Designing an antibody against NrdH-redoxin

The target is NrdH-redoxin, a small bacterial redox protein.

Target sequence: MIKAADTQITMYGTNWCPDCIRAKVIMRRLNVAYIEIDVDQDRSGYEIVVKHNGGKRVVPTIFFPDGSVLVEPSNKALTEKLFELGLVKGS

The binder is an antibody Fv, starting from: VH: DVKLQESGGGLVQPGGSLKLSCAASGFTIDDAYMSWVRQTPEKRLEWVAYISYSTDRKYYPDTVKGRFTISRDNAKNTLYLQMNSLKEDTAMYYCARPGTSYDSGYGMDVWGAGTTVTVSS VL: DIQMTQSPSSLSASLGGKVTITCKASQDLFNILAWYQHKPGKGPRLLIHYASNRAPGIPSRFSGSGSGRDYSFSISNLEPEDIATYYCLQVADYLTFGGGTKLEIK

Folding the sequences together gives this model.
């Protein structure tokens, strides 16, 4: 998949969520760009998260360019995913 | 009125067990991230358990991992801390909730008054 | 794990005066740091969140500043009710408290 959007990460979350904060901090430290959708302010984002998670509002839900999704990932799982996809490139 | 009330503290021998409770009122515990924080006799504050609201994922620092279990009962609106194999765990134990608004959302804004656990031979 | 170093461990000041407490983190917190007041027999009280934002109902004589790894907290116009222990808390990666600062009013 070689499109401009193939490097885009979309995180569905909220600013007050500790798990969402932790995920954002990891991506910021690794210089990985992402789009954040606040599911408490964006109805279509809320619907995407609920549909993906069996009717539950589960945040963070993170969509990756390869079509895979992580839900409430550990720091280790998120970091490994970013490296596996080659998204952690120089600064 | 949003309130948290801890209970279940007491005197216990090394190697013993206790289960702490934290009753919540004024909000639904199911909709909140919840944590246990303790204050040691040296007046240090330490996080000891954290549970997410969405999938009940549970997180612990290495000092208590394998010995402590956080859980909740949504029907009773109550958070629990099961503490096993007690050793250097004497402290005041607090339950806490992170803020739900921008004005307080980057800190724990609701705390109980605490319950004391004393581990002594 | 993020380490937090809080200074000083204790201090003594006069009524009406000003005190400043610092916290240094081992990593960039991106301003995701809070300040708490703790008095015996009560739960901790949130004073400042996001490094500089006062929590609801907190007087303007309490203030916070800083960025990156270096953060400061100040109390001006000290009052007797300010006798307490103060803690910083990072929330950027789980939770780590600073070691605390015991404030006495002489």
């Amino acid at each position: 998949m070689i499109k401009a959007a193939d490097t885009q990460i979309t995180m569905y979350g909220t600013n007050w969520c500790p798990d969402c904060i932790r995920a954002k901090v990891i991506m910021r430290r690794l210089n990985v760009a992402y789009i954040e959708i606040d599911v408490d302010q964006d109805r279509s984002g809320y619907e995407i998260v609920v549909k993906h998670n069996g009717g539950k509002r589960v945040v963070p839900t993170i969509f990756f360019p390869d079509g895979s999704v992580l839900v409430e990932p550990s720091n280790k799982a998120l970091t490994e995913k970013l490296f596996e996809l080659g998204l952690v490139k120089g600064s | 009125d949003v309130k948290l009330q801890e209970s279940g503290g007491g005197l216990v021998q090394p190697g013993g067990s206790l289960k702490l409770s934290c009753a919540a009122s004024g909000f639904t515990i199911d909709d909140a991230y919840m944590s246990w924080v303790r204050q040691t006799p040296e007046k240090r504050l330490e996080w000891v358990a954290y549970i997410s609201y969405s999938t009940d994922r549970k997180y612990y620092p290495d000092t208590v991992k394998g010995r402590f279990t956080i859980s909740r009962d949504n029907a009773k609106n109550t958070l629990y801390l099961q503490m096993n194999s007690l050793k250097e765990d004497t402290a005041m134990y607090y339950c806490a909730r992170p803020g739900t608004s921008y004005d307080s959302g980057y800190g724990m804004d609701v705390w109980g008054a605490g319950t004391t656990v004393t581990v002594s031979s | 794990d993020i380490q937090m170093t809080q200074s000083p461990s204790s201090l003594s000041a006069s009524l009406g005066g000003k005190v400043t407490i610092t916290c240094k983190a081992s990593q960039d917190l991106f301003n995701i740091l809070a300040w708490y007041q703790h008095k015996p027999g009560k739960g901790p009280r949130l004073l400042i969140h996001y490094a500089s934002n006062r929590a609801p109902g907190i007087p303007s004589r309490f203030s916070g500043s800083g960025s990156g790894r270096d953060y400061s907290f100040s109390i001006s116009n000290l009052e007797p009710e300010d006798i307490a222990t103060y803690y910083c808390l990072q929330v950027a990666d789980y939770l780590t408290f600073g070691g605390g600062t015991k404030l006495e009013i002489k």

The site centers on a helical stretch from P18 to R29, flanked by N15 to C17, R57 to V59, E72 and N75. Target residues have no prefix, while H: and L: mark the binder's heavy and light chains, each numbered sequentially. All structures and outcomes here are computed, not measured.

1. The mutations are S to P at H:52, P to G at H:98 and D to N at L:93. Only L:D93 has a firm contact, a hydrogen bond to N75. This variant is predicted to lose much of its affinity. It cannot be placed reliably, so contacts offer no explanation.

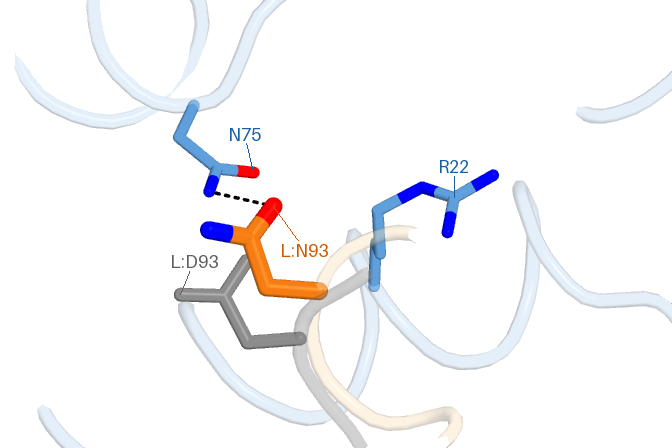
D to N at L:93 near R22 and N75, with the old side chain gray, the new one orange and target residues blue. Only one of the repeated predictions is pictured each time, with dashes for its possible hydrogen bonds; only those that persist from model to model count as bonds in the text.

2. Next come D to Q at L:28, F to L at L:30, A to M at L:92 and D to L at L:93. L:D28's backbone bonds to R29, and L:F30 covers V25, R28 and R29. Predicted binding is far looser than for the running best. No dependable pose emerges, though losing the ring or the N75 bond may contribute.

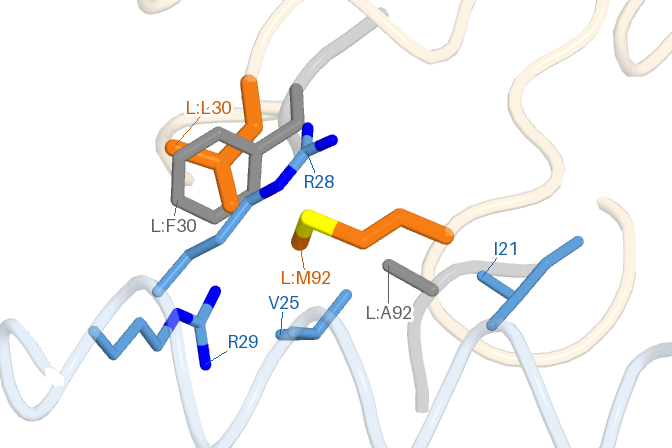
F to L at L:30 and A to M at L:92, with I21, V25, R28 and R29.

3. Y to E at L:94 replaces a ring resting against R22. Predicted affinity worsens. Glutamate only grazes R22, and L:D93 loses its N75 bond, suggesting that a ring serves better here than an opposite charge.

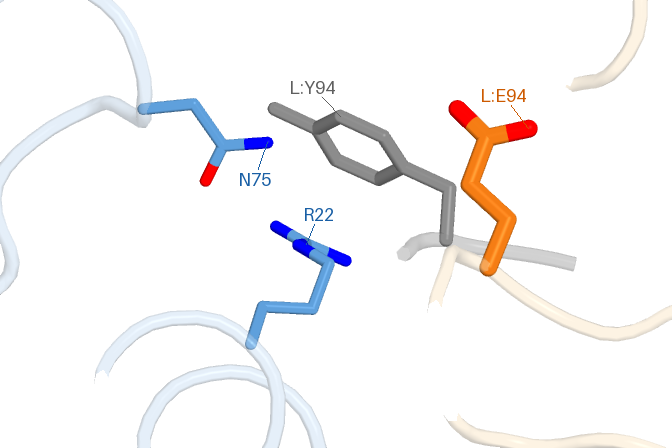
Y to E at L:94, with R22 and N75.

4. This design combines Y to F at H:53 (against R57 and V59), R to K at H:57 (bonded to E72's backbone) and F to Y at L:30. It produces roughly equivalent modelled binding. These conservative swaps preserve most contacts, though H:53's bond to R57 and some neighboring R29 contacts go. The start remains the running best.

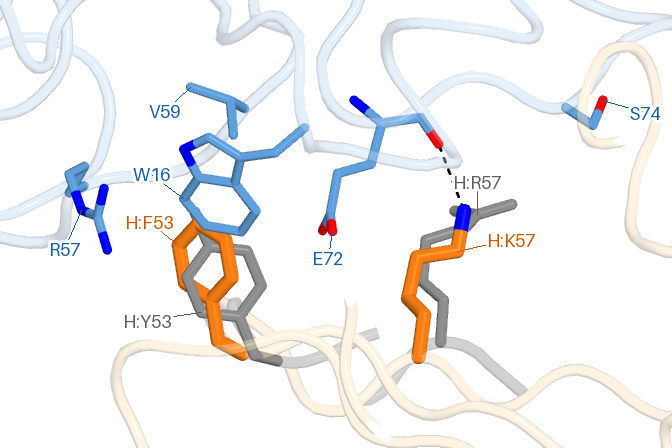
Y to F at H:53 and R to K at H:57, with target R57, V59 and E72.

5. I to Y at L:32 changes a residue touching I21. Carrying it, the binder is predicted to be stronger, and becomes the running best. The larger side chain reaches V25 too, and covering more hydrophobic surface apparently outweighs H:Y33's lost bond to D19.

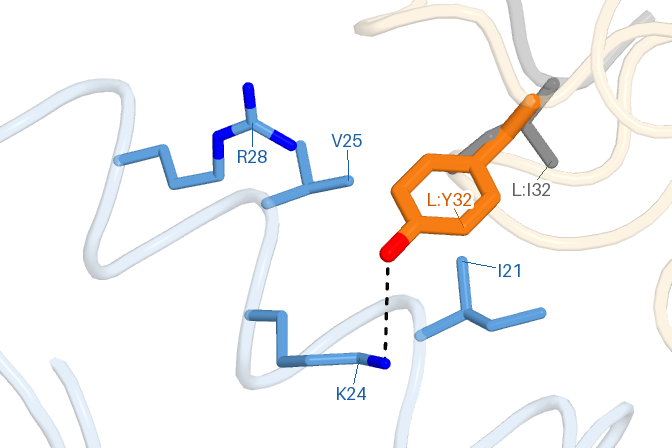
I to Y at L:32, with I21, K24, V25 and R28.

6. S to Y at H:54, which sits against V58: no real change in predicted binding. Tyrosine also reaches K56 and R57, but the extra contact seems to add little, and it is not kept.

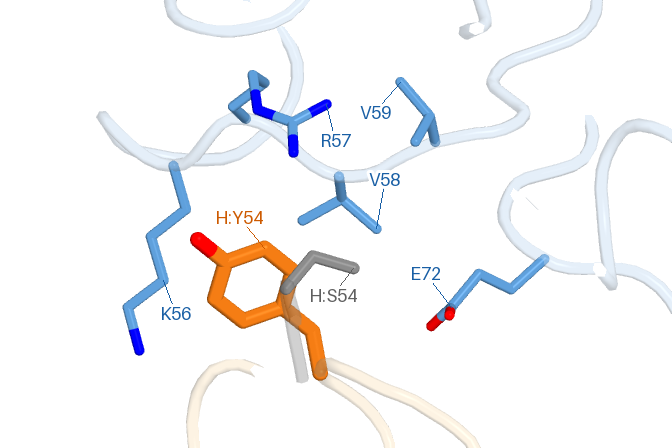
S to Y at H:54, with K56, R57 and V58.

7. The mutations are Y to K at H:50, Y to F at H:59 and G to A at H:105. H:Y50 touches P18 and bonds to D19; the others skim the target. The variant roughly keeps its predicted affinity and is set aside. H:A105 meets W16 and H:K50 forms a salt bridge with D19, perhaps offset by repulsion from R22.

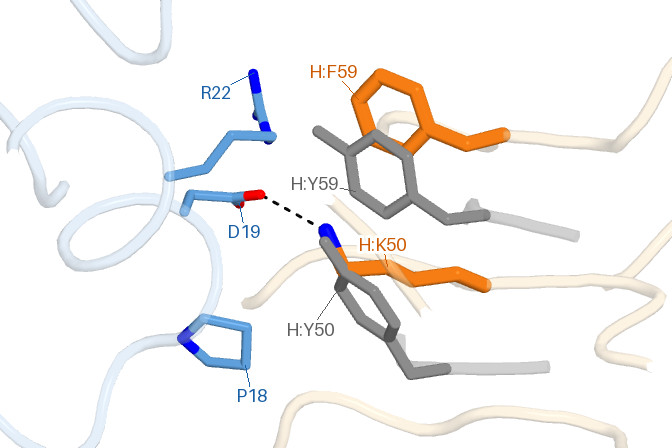
Y to K at H:50 and Y to F at H:59, with P18, D19 and R22.

8. Here Y to F at H:33 joins S to R at H:54, Y to M at H:102 and Y to W at L:32. H:Y33 touches C17 and P18 and bonds to V59's backbone; L:Y32 covers I21 and V25. Binding is expected to be far looser, with no trustworthy pose. The missing H:33 hydroxyl and tryptophan's bulk are possible causes.

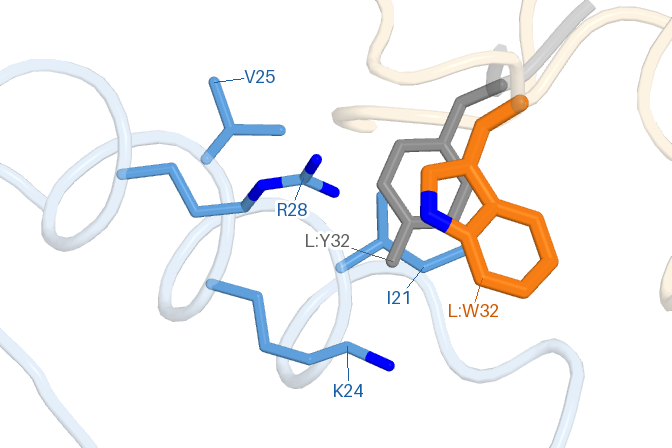
Y to W at L:32, overlaid on the earlier pose, with I21, K24, V25 and R28.

9. Y to W at H:33 comes with S to E at H:54 and Y to M at H:106, whose ring touches N15 and I21. Predicted affinity is about maintained, and the running best stands. H:W33 lies against W16 and P18, H:M106 retains I21, and H:E54 bonds to R57's backbone, perhaps compensating for the lost V59 bond.

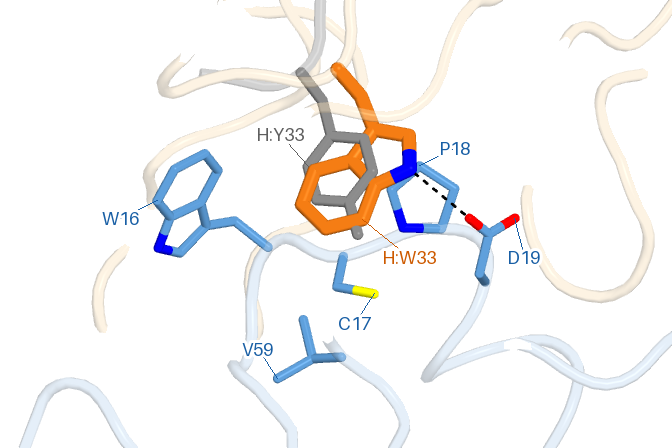
Y to W at H:33, with W16, C17, P18, D19 and V59.

10. This design has Y to F at H:33, P to L at H:98 (near W16), A to M at L:92 (against V25) and Y to E at L:94 (against R22). It produces much looser predicted binding. H:L98 reaches P18, but H:F33 loses the V59 bond, H:E94 leaves R22, and R29 contacts thin out. Glutamate, unfavorable alone, probably shares the blame.

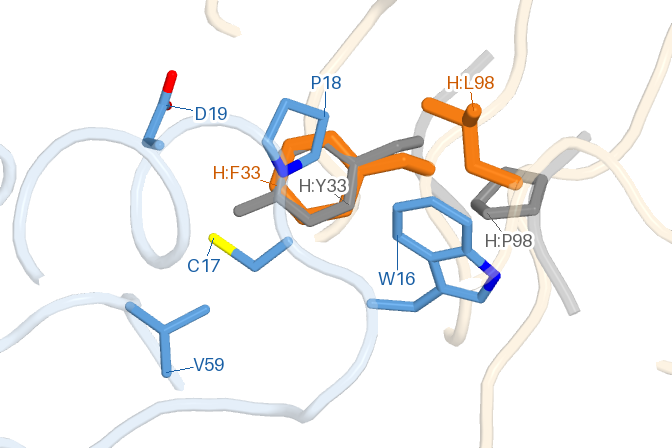
Y to F at H:33 and P to L at H:98, with C17, P18 and V59.

11. Next are S to E at H:52, P to D at H:98, F to S at L:30 and Y to F at L:50. Of the old residues, only L:F30 makes substantial contact. The binder is predicted to be far weaker, and its placement is uncertain. Removing that ring could hurt, as could adding an acid near D19 and E72.

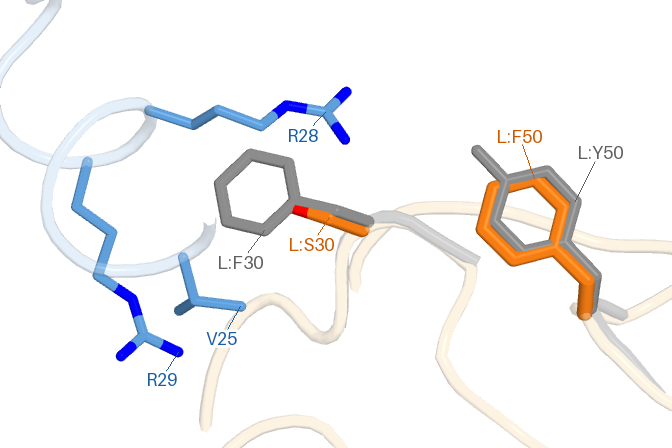
F to S at L:30 and Y to F at L:50, overlaid on the earlier pose, with V25, R28 and R29.

12. Y to L at H:106, against N15 and I21: essentially no change in computed binding. Leucine touches W16, P18 and I21, seemingly an even trade, and the running best stands.

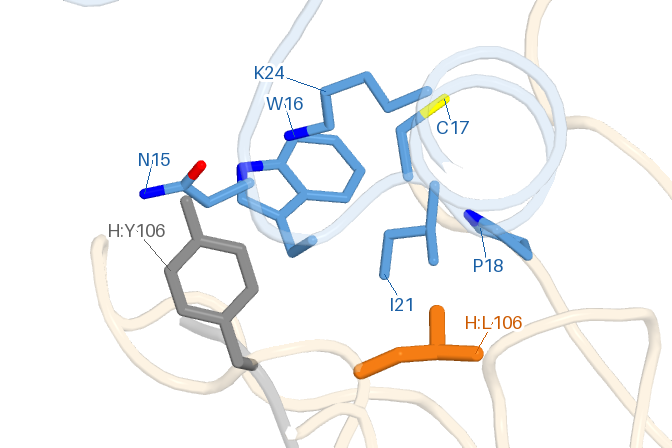
Y to L at H:106, with N15, W16, P18 and I21.

13. The mutations are R to K at H:57 (against E72), T to N at H:100 (no lasting contact), V to I at L:91 (skimming I21) and Y to F at L:94 (against R22). The variant gains predicted affinity, and all four carry forward. H:N100 reaches W16, H:K57 and H:S54 bond to the backbones of E72 and R57 respectively, and L:F94 retains R22. These added contacts plausibly help, though no mutation can be singled out.

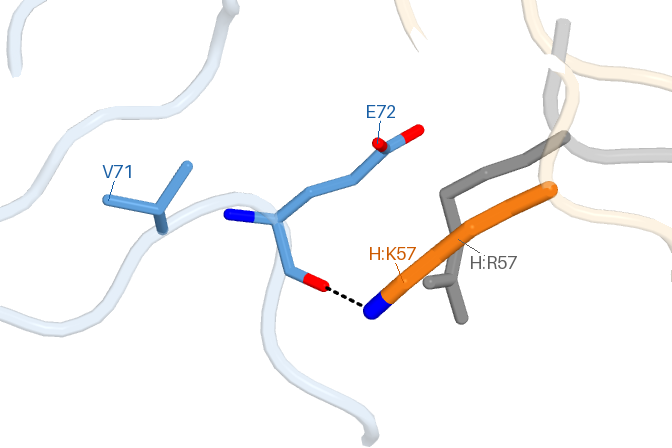
R to K at H:57, with V71 and E72.

14. S to G at H:104 alters a residue with no persistent target contact. Predicted binding is practically indistinguishable from the running best. Glycine also stays clear of the target, which may be why, and is not kept.

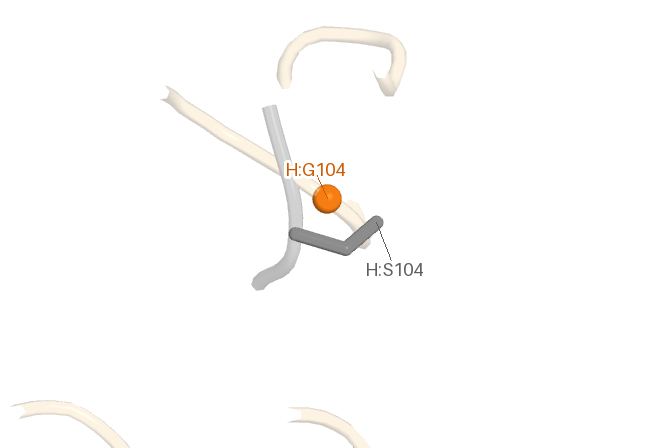
S to G at H:104, with no target residue close enough to draw.

15. S to R at H:52 accompanies Y to R at H:102 and Y to F at L:32. By now H:S52 bonds to E72, and H:Y102 to D38 and Q41. Predicted affinity worsens. H:R52 forms salt bridges with D19 and E72, and L:F32 adds R28. However, the H:102 bonds vanish, along with those from H:S54 and H:T55, which may outweigh the gains.

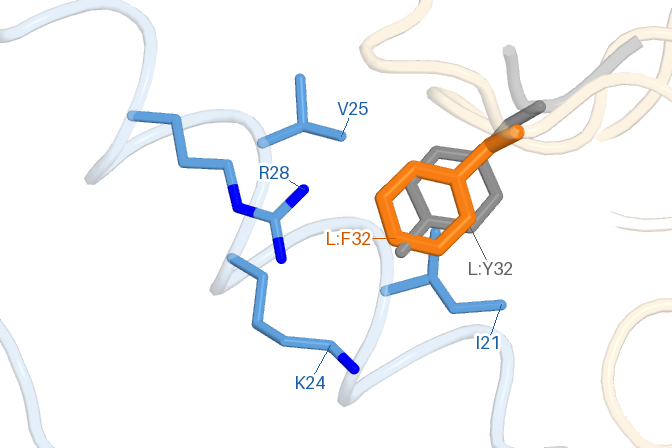
Y to F at L:32, with I21, K24, V25 and R28.

16. This design combines P to H at H:98 (brushing P18), Y to L at H:106 (against N15 and I21) and L to Y at L:95 (no lasting contact). It produces tighter predicted binding and becomes the running best. H:H98 settles against P18, L:Y95 grazes it, and H:L106 meets W16, while H:Y33 bonds to D19 and H:Y50 to R22. Since leucine alone was neutral earlier, a closer fit around P18 may contribute.

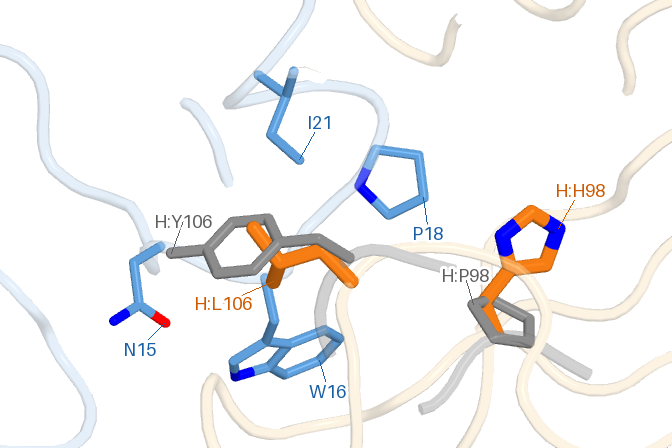
Y to L at H:106 and P to H at H:98, with N15, W16, P18 and I21.

17. The mutations are H to N at H:98 and Y to V at L:95 (both by P18), A to D at L:92 (against V25) and F to Y at L:94 (against R22). Carrying them, the binder is predicted to be far weaker. L:D92 gains a salt bridge with R29, but fading P18 contacts and a charge against hydrophobic V25 may cost more.

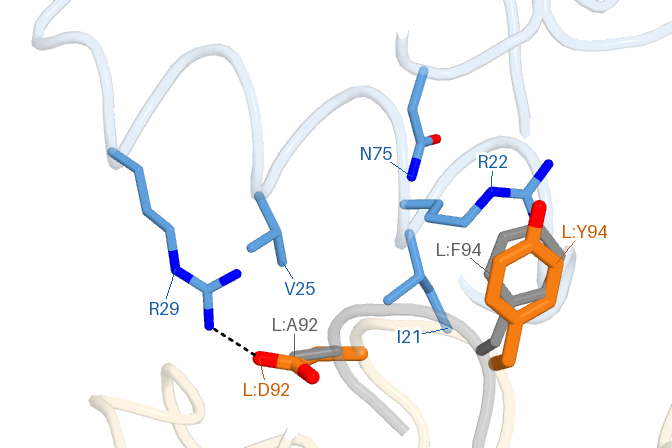
A to D at L:92 and F to Y at L:94, with R22, V25 and R29.

The overall best is design 16, which includes the mutations of designs 5 and 13 and is predicted to bind far better than the start: VH: DVKLQESGGGLVQPGGSLKLSCAASGFTIDDAYMSWVRQTPEKRLEWVAYISYSTDKKYYPDTVKGRFTISRDNAKNTLYLQMNSLKEDTAMYYCARHGNSYDSGLGMDVWGAGTTVTVSS VL: DIQMTQSPSSLSASLGGKVTITCKASQDLFNYLAWYQHKPGKGPRLLIHYASNRAPGIPSRFSGSGSGRDYSFSISNLEPEDIATYYCLQIADFYTFGGGTKLEIK

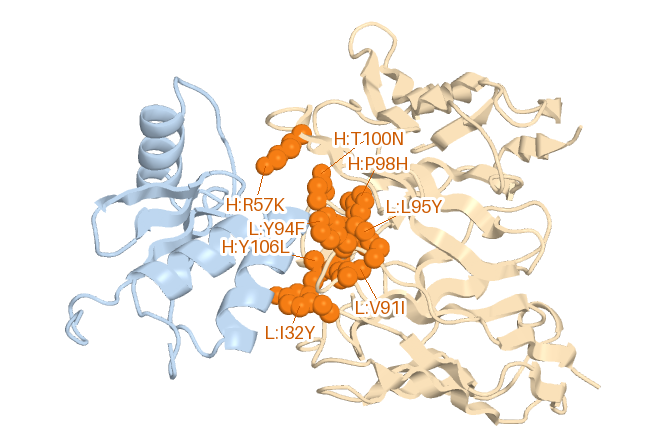
The final complex, with the target pale blue, the binder pale orange and side chains that differ from the start as orange spheres.

What does this target want? Along the helix, the predictions favor aromatic rings: tyrosine at L:32 over I21 and V25, and phenylalanine or tyrosine at L:30 (V25, R28, R29) and L:94 (R22). Around W16 and P18, they favor the close fit of H:Y33, H:H98, H:N100 and a hydrophobic H:106, though the histidine and asparagine arrive only alongside other mutations. Polar side chains complete the interface, with hydrogen bonds from H:Y33 and H:Y50 to D19, H:Y53 to R57, H:T55 and H:K57 to E72, L:Q27 to R29 and L:D93 to N75.

The clearest thing to avoid is glutamate at L:94. Combined mutations also caution against removing the L:30 ring, enlarging L:A92, or replacing H:S52 or L:D93. No design that adds a salt bridge improves, so the predictions favor shape fit and hydrogen bonding over simply pairing charges.